A phenylalanine lies among the helices of this site, offering a binder both its ring and its backbone, and from there the surface runs past a short loop onto a sheet of mixed nonpolar and charged residues. The target is an XRE family transcriptional regulator with a cupin sensor, from Chitinophagaceae.

Target sequence: MENDIILQIGNRIREKRKEGNVTLQELADSAGVSKGLISQIENNRTVPSLPVLLNIIKALQVDLNAFFDNLDAGKDNEPVLIKAGEGKAIKKEYSNGSHYHRIISFRHNGRLVDVVLYRQEKGARRGMVSTNAIEYNYMLRGKMQYEIEGKTYILEEGDSFHYDARKPHLTRCLEGKDCLMLVIYFFEEEA

The starting design is a minibinder of 64 residues: MDEEYERVLRLLLLYREQDRFLFEIDLKFGNISEEEVEEFRREMREGERAYERLVREFERERRR

Computed backbone of the complex, before any changes:
């Protein structure tokens, strides 16, 4: 996979496990971790610490150089294609009818950028939030209400909304079964 | 010969940097507990020590 070393490592673990005819349980036992953790690592749902990664490679009985053979950190200017469904769920905040699906993250001119699909169920509630970022939002489905500093903004399909997310804000899905937005976070650096 | 070791070390550095980068994004979302922060910091310290051991191991293999 092009320029995501973590993704490539997870895929390589699965590849080498299958080449050696090793089950998830057998690898987990040999590496001293749970079967669930191996599955999450292979599917890029979690990132193992370096000691855990090294233990897994040792358990695969693959030479370290051979494990990393043909892995590539990619190049800054190469195109990156993310197919629908290949992004990763952000496992943090979904309990209140808000669901985040990370498409891609990168650093550009020193600025940290995160591109996310945000889905909010109709009727879902959450408190005021703030993020240390400037946001650009594009409304893909539904009708979303923003409340920022006592003002209300209504986003309909096709609308764009750019604002300083450091200001406390609240969102509410007004129409449809849910609301879907493309959200681009431009994170601020802290001095 | 040294090129193989240097390549592995470079890829492991990028791995750790990308892991830290993703964690930093999650921190900025504000949805990570203090326990998760401390665990991540511990894992990063353990990873640093593991990386340093690997460097020393490769250095010994270069000496004959």
């Amino acid at each position: 996979m092009e320029n995501d070393i973590i993704l490539q490592i997870g895929n390589r673990i699965r590849e080498k496990r299958k080449e050696g005819n090793v089950t998830l349980q057998e690898l987990a036992d040999s590496a001293g971790v749970s079967k669930g953790l191996i599955s999450q690592i292979e599917n890029n749902r979690t990132v193992p610490s370096l000691p855990v990664l090294l233990n897994i490679i040792k358990a695969l009985q693959v030479d370290l150089n051979a494990f990393f053979d043909n892995l590539d950190a990619g190049k800054d200017n190469e195109p990156v294609l993310i197919k629908a469904g290949e992004g990763k769920a952000i496992k943090k905040e979904y309990s209140n009818g808000s669901h985040y699906h990370r498409i891609i993250s990168f650093r550009h001119n020193g600025r940290l950028v995160d591109v996310v699909l945000y889905r909010q169920e109709k009727g879902a509630r959450r408190g005021m939030v703030s993020t240390n970022a400037i946001e650009y939002n594009y409304m893909l489905r539904g009708k979303m209400q923003y409340e920022i500093e006592g003002k209300t903004y209504i986003l309909e399909e096709g609308d764009s909304f750019h604002y300083d997310a450091r200001k406390p804000h609240l969102t509410r899905c007004l129409e449809g079964k849910d609301c879907l937005m493309l959200v681009i976070y431009f994170f601020e650096e802290e001095a | 010969m040294d090129e193989e070791y240097e390549r592995v070390l470079r890829l492991l550095l990028l791995y750790r940097e990308q892991d830290r980068f993703l964690f930093e994004i999650d921190l900025k979302f504000g949805n990570i507990s203090e326990e998760e922060v401390e665990e991540f910091r511990r894992e990063m310290r353990e990873g640093e020590r593991a990386y340093e051991r690997l460097v020393r191991e490769f250095e010994r293999e270069r000496r004959r």

All structures here are computed models, so every effect on binding is a prediction and none is a measurement.

The binder's first helix supplies most of the starting interface. Its V8, L11 and L12 gather around that phenylalanine, target F68, and its Y15 lies among target I6, I9, V47, P48 and L53. Farther along, binder F21, I25, K28 and F29 cover the sheet, and binder D26 forms a salt bridge with target R102. The second helix adds contacts with target S49, L50, P51 and L64. Each mutant is compared with the parent sequence, meaning the best design up to that point.

With R7S/Y15F/I25N, predicted affinity falls sharply. In the parent sequence, binder R7 hydrogen bonds to the backbone of target F68 and L71, binder Y15 to the backbone of target P48, and binder I25 rests against target L112, D114 and F187. The mutant cannot be placed reliably, so its contacts are unknown. Serine is probably too short to replace arginine, phenylalanine lacks the tyrosine hydroxyl, and asparagine brings an amide to a largely nonpolar patch.

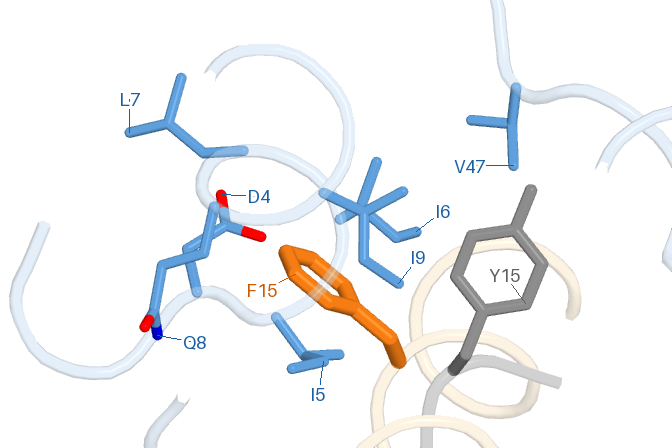
Y15F is laid onto the parent's pose near target I5, I6, I9 and V47, with the old side chain in gray, the new one in orange and target residues in blue. Here and below, any dashes link polar atoms that lie close in one sampled model; a bond that most other predictions lack is treated as absent in the text.

Y15F/I25N/L54F ranks far worse than the parent sequence, again without a dependable pose. Binder R7 is intact this time, while L54, which meets target L64, becomes bulkier. Suspicion falls on the two mutations shared with the previous mutant, which remove the hydroxyl that bonds to target P48 and the nonpolar cover over target L112, although neither is tested alone.

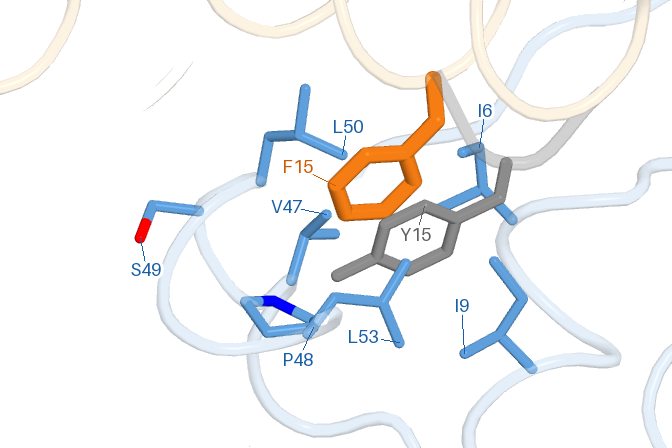
Binder mutation Y15F is shown with target I6, I9, V47, P48 and L53.

D19R/K28R is predicted to stabilize the complex, and it becomes the parent sequence. Binder D19 only leans on target V47, whereas R19 lies along target V47, P48 and S49 and hydrogen bonds to the backbone of the first two. Arginine can donate to backbone carbonyls, which a charged aspartate cannot do. Binder R28 repeats the lysine's contacts with target L112, F187 and the E188 backbone, and binder L14 gains contact with target A73. Position 19 is the likelier source of the improvement, though the two mutations are not separated.

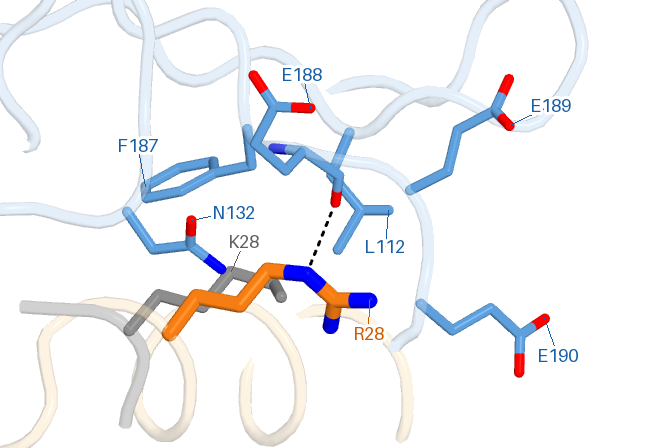
Binder mutation K28R is shown with target L112, F187, E188 and E190.

For R7N/G47R, predicted affinity drops steeply, and the model finds no trustworthy arrangement of the two chains. Asparagine probably cannot span the distance that binder R7 covers to the backbone of target F68 and L71. Binder G47 only grazes target L50 and P51, but an arginine there may need more room than the interface allows.

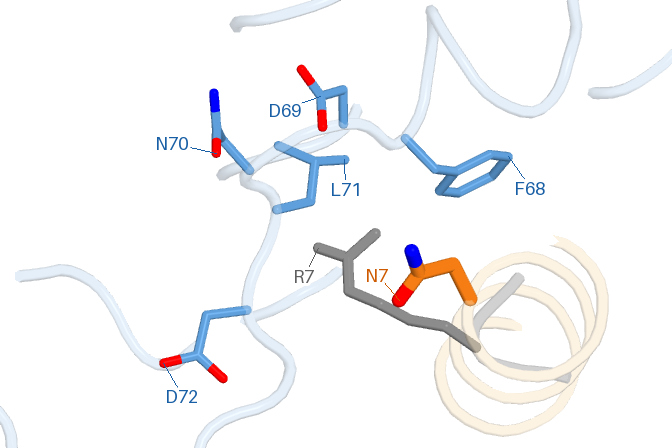
R7N is overlaid on the parent's pose beside target F68, D69, N70 and L71.

Predicted affinity rises with F29H/N31W, and both mutations are carried forward. In the parent sequence, binder F29 contacts target K92, T131, Y185 and F187. H29 keeps the two aromatic neighbors and adds a hydrogen bond to target D114, so a compact polar ring seems to suit this spot. In the binder's loop, N31 hardly reaches target K92 and E93, while W31 spreads against target I90, Y94 and Y100, plausibly burying more nonpolar surface. Binder R28 also gains a salt bridge to target E190, and binder I25 loses touch with target F187.

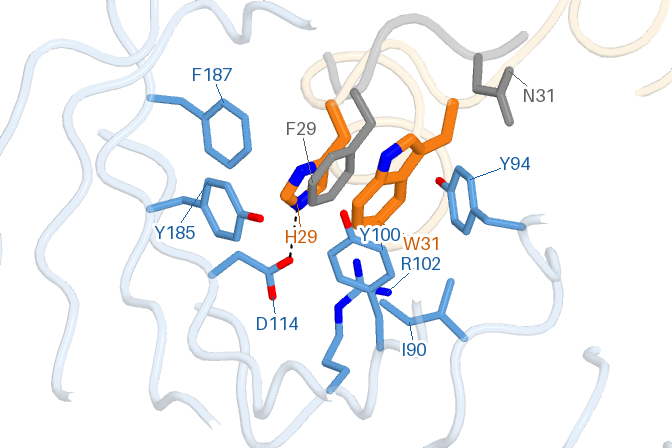
F29H and N31W appear with target I90, Y94, Y100, D114, Y185 and F187.

R19L/G47F is predicted to destabilize the complex severely. Binder L19 touches target I6 and V47 but cannot make the arginine's hydrogen bonds to the loop backbone. Binder F47 now presses on target L50, while binder R16 loses that same residue and binder Y15 loses its packing against target P48. The added nonpolar contact apparently does not repay the lost bonds, and the new ring may also disturb its neighbors.

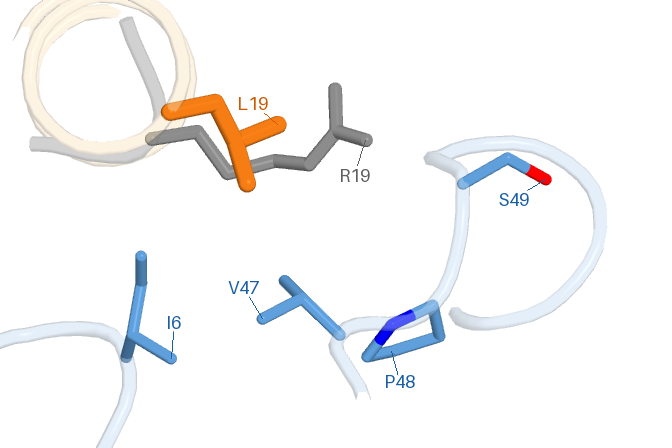
Binder mutation R19L is drawn beside target I6, V47, P48 and S49.

Y5I/I25L leaves predicted affinity about the same, so the parent sequence stays. Binder I5 retains little of the tyrosine's contact with target N65. Binder L25 keeps target D114 and adds L112, while binder R28 loses its salt bridge to target E190. Unless gains and losses cancel, position 5 matters little and position 25 accepts either aliphatic side chain.

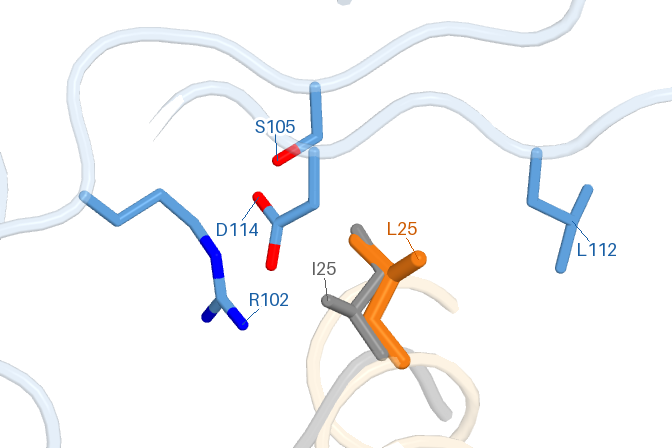
I25L is shown with target R102, S105, L112 and D114.

The H29A/W31Y mutant ranks worse. Binder A29 still touches target F187 but gives up Y185 and the hydrogen bond to D114. Binder Y31 keeps target Y100 and finds a hydrogen bond to Y185, yet no longer covers I90 or Y94. The salt bridge from binder E24 to target R107 also disappears. Both side chains shrink, and the likely cost is a less completely filled surface at this end of the site.

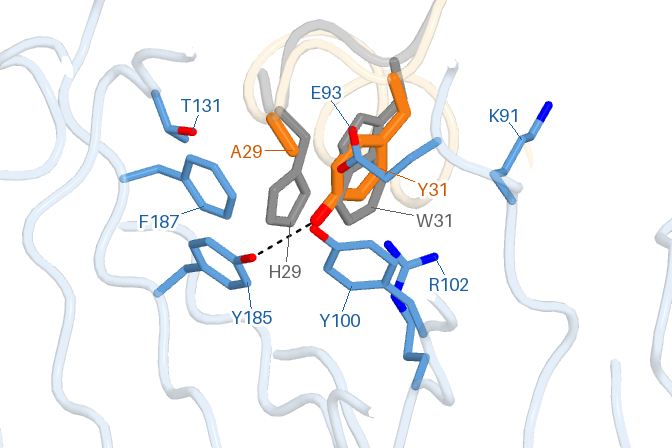
W31Y and H29A are drawn with target Y100, R102, Y185 and F187.

Y15Q/F21H brings a large fall in predicted affinity. Binder Q15 leaves the tyrosine's nonpolar pocket and its bond to target P48, bonding instead to the backbone of target N3 and I5. Binder F21 sits against target S105, F106 and L112, whereas H21 merely brushes R107 and L112. The whole binder shifts, and its R7 loses the backbone of target F68. This suggests that one or both of the original aromatics hold the helix in register.

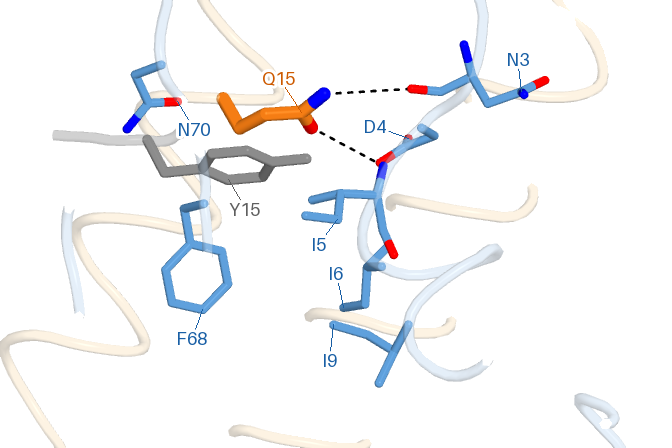
Y15Q appears with target N3, I5, I6, I9 and N70.

D26L/E43F/L54I ranks far below the parent sequence and yields no reliable pose. Leucine cannot keep the salt bridge from binder D26 to target R102. E43F puts a large ring where glutamate meets target S49, and L54I changes the branching next to target L64. The lost charge pair is a plausible cause, but there are no new contacts to confirm it.

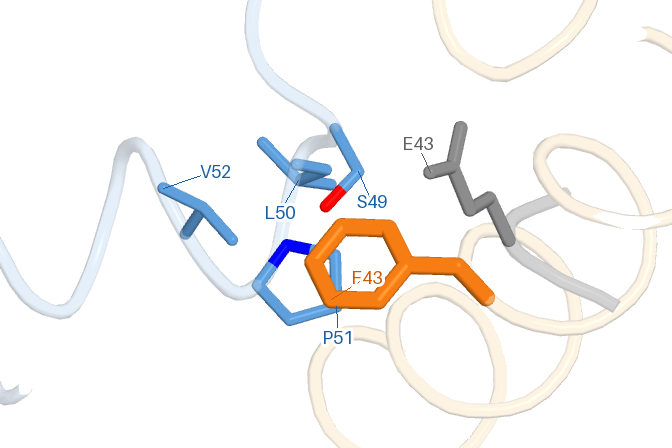
E43F is superimposed on the parent's pose near target S49, L50, P51 and V52.

Strong destabilization of the complex is predicted for R19L/E24Y/D26L, whose placement on the target is also uncertain. In the parent sequence, binder R19 bonds to the backbone of target V47 and P48, and binder E24 and D26 pair with target R107 and R102, respectively. All three replacements are uncharged, which probably leaves those target groups without good partners.

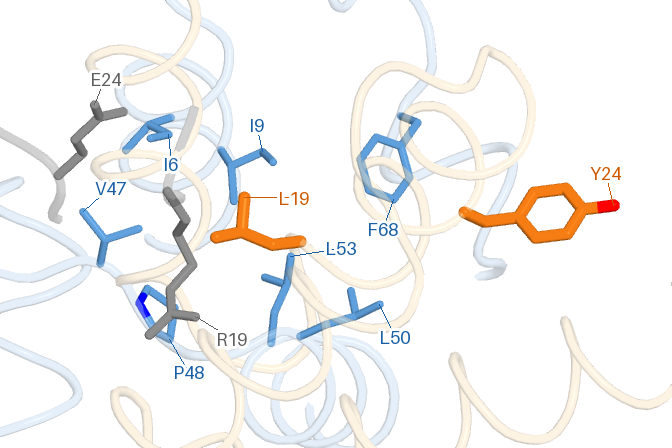
R19L and E24Y are laid onto the parent's pose, with target I6, V47, P48 and L50 among the residues drawn.

With R19P/L22H, predicted affinity falls a long way. Binder P19 makes no lasting contact with the target, so the arginine's hydrogen bonds are gone, and proline may also distort the helix. Binder position 22 stays marginal, trading faint contact with target I6 and R102 for faint contact with S105. Binder E43 also loses target S49.

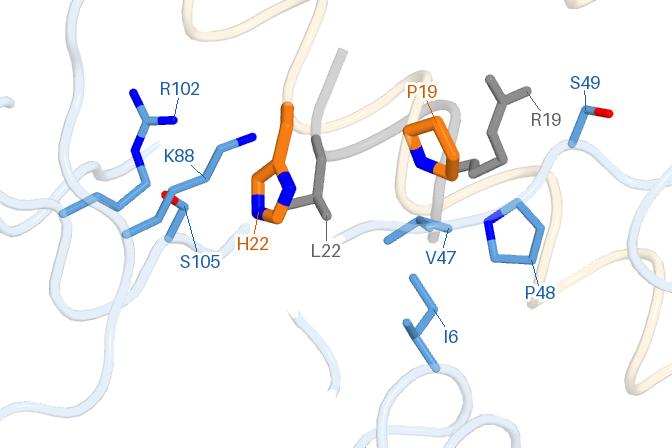
R19P and L22H are shown with target I6, V47, P48, R102 and S105.

L11F/H29W ranks worse than the parent sequence. Binder F11 extends the leucine's contacts with target F68 and A73 to I5, I9, L71 and D72. Binder W29 keeps the histidine's partners, including the hydrogen bond to target D114, and adds target Y100. However, binder W31 loses Y100, binder I25 loses D114, and binder R19 loses its bond to target V47. The larger rings may be gaining their contacts at the expense of well-placed neighbors.

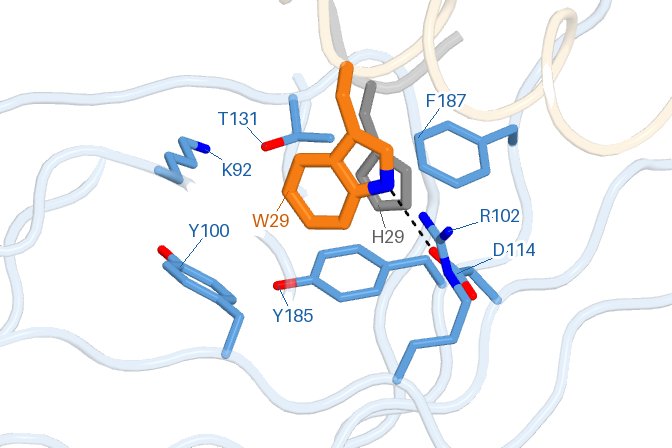
H29W is drawn with target Y100, D114, Y185 and F187.

R19Y/L22D/H29I is predicted to destabilize the complex greatly. Binder Y19 covers target V47, P48 and S49 as arginine does, but without the hydrogen bonds. Binder I29 retains only target Y185, losing F187 and the bond to D114. Binder D22, like leucine, scarcely reaches target I6 and R102. Losing hydrogen bonds at two separate places is a reasonable explanation, and it hints that covering the target loop is not enough.

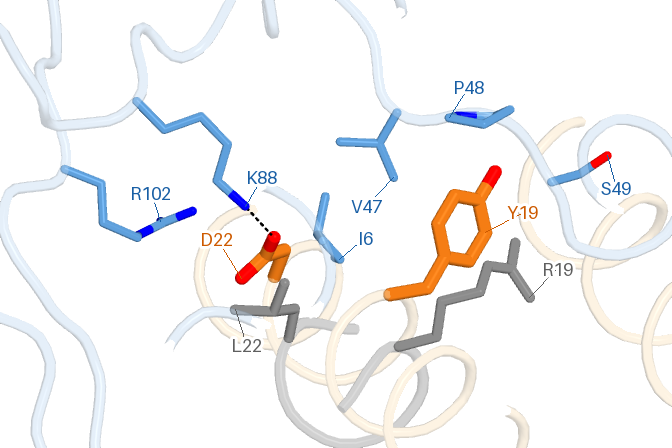
R19Y and L22D appear beside target I6, V47, P48, S49 and R102.

Y5Q/R16L/L22Y ranks better and becomes the parent sequence. Binder Y22 settles against target I6 and R102, which leucine only skims, probably because the longer ring can fill the gap between the target's helix and sheet. Binder L16 keeps the arginine's contact with target L50 using a wholly nonpolar side chain, and binder Q5 largely lets go of target N65. Binder Q18 gains a hydrogen bond to the backbone of target N3, while binder Y15 and R19 lose packing against target P48. Y22 is the clearest structural gain, but the credit belongs to the set.

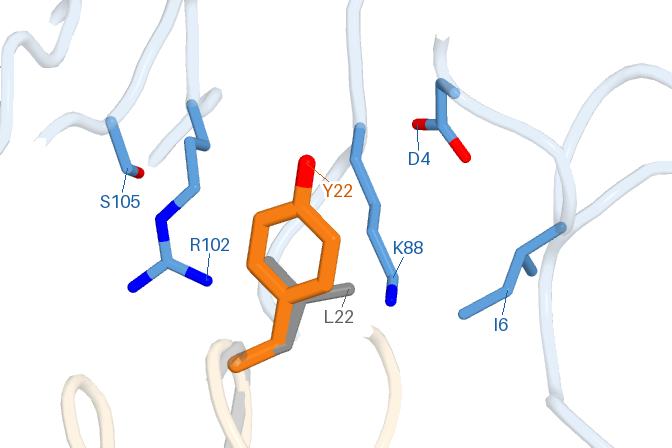
L22Y is shown with target D4, I6, K88, R102 and S105.

Predicted affinity is essentially unchanged by I32L/R53E/R56E, and these mutations are not kept. Binder position 32 stays at the fringe of target K92 with either side chain. Binder positions 53 and 56 have no persistent target contact before or after, which probably explains why reversing their charges matters so little.

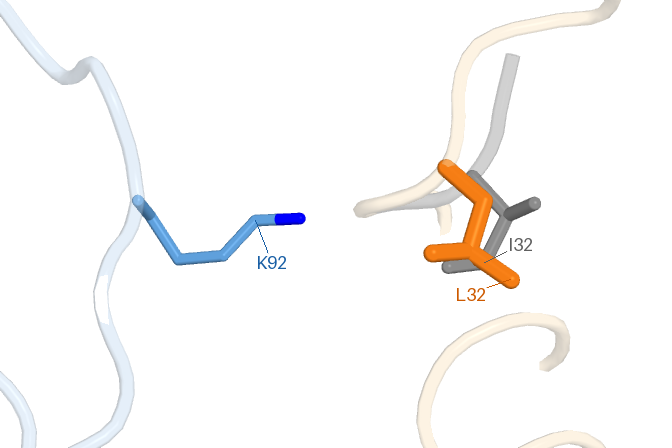
Binder mutation I32L is drawn next to target K92.

The best design overall is Y5Q/R16L/D19R/L22Y/K28R/F29H/N31W, which ranks far better than the start and has a confidently modeled interface.

Final sequence: MDEEQERVLRLLLLYLEQRRFYFEIDLRHGWISEEEVEEFRREMREGERAYERLVREFERERRR

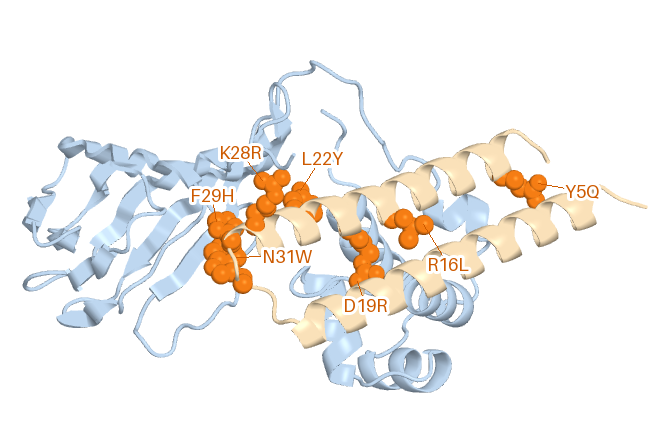
The whole final complex is shown with the target in pale blue, the binder in pale orange and the side chains that differ from the start as orange spheres.

The predictions favor a long helix that spans the target's helical patch and its sheet. At the helical end, they favor aliphatic binder residues at 8, 11 and 12 around target F68, an arginine at 7 to reach its backbone, and a tyrosine at 15 that fills the nonpolar pocket while bonding to target P48. Binder position 19 does best with a long hydrogen bond donor, arginine, aimed at the backbone of target V47. Leucine at binder position 16 is compatible with target L50.

Over the sheet, the favored binder has aromatics at 21 and 22, isoleucine or leucine at 25, acids at 24 and 26 facing target R107 and R102, and a long basic residue at 28. Histidine at 29, beside target D114, pairs well with tryptophan at 31 against target I90 and Y100. Binder positions 5, 32, 53 and 56 appear tolerant.

Because every mutant combines mutations, these assignments remain inferences. With that limit, the predictions argue against shortening binder R7, replacing Y15 or R19, making 21 or 25 polar, removing the charge at 26, shrinking 29 and 31 together, enlarging 11 and 29 together, or putting a bulky side chain at 47.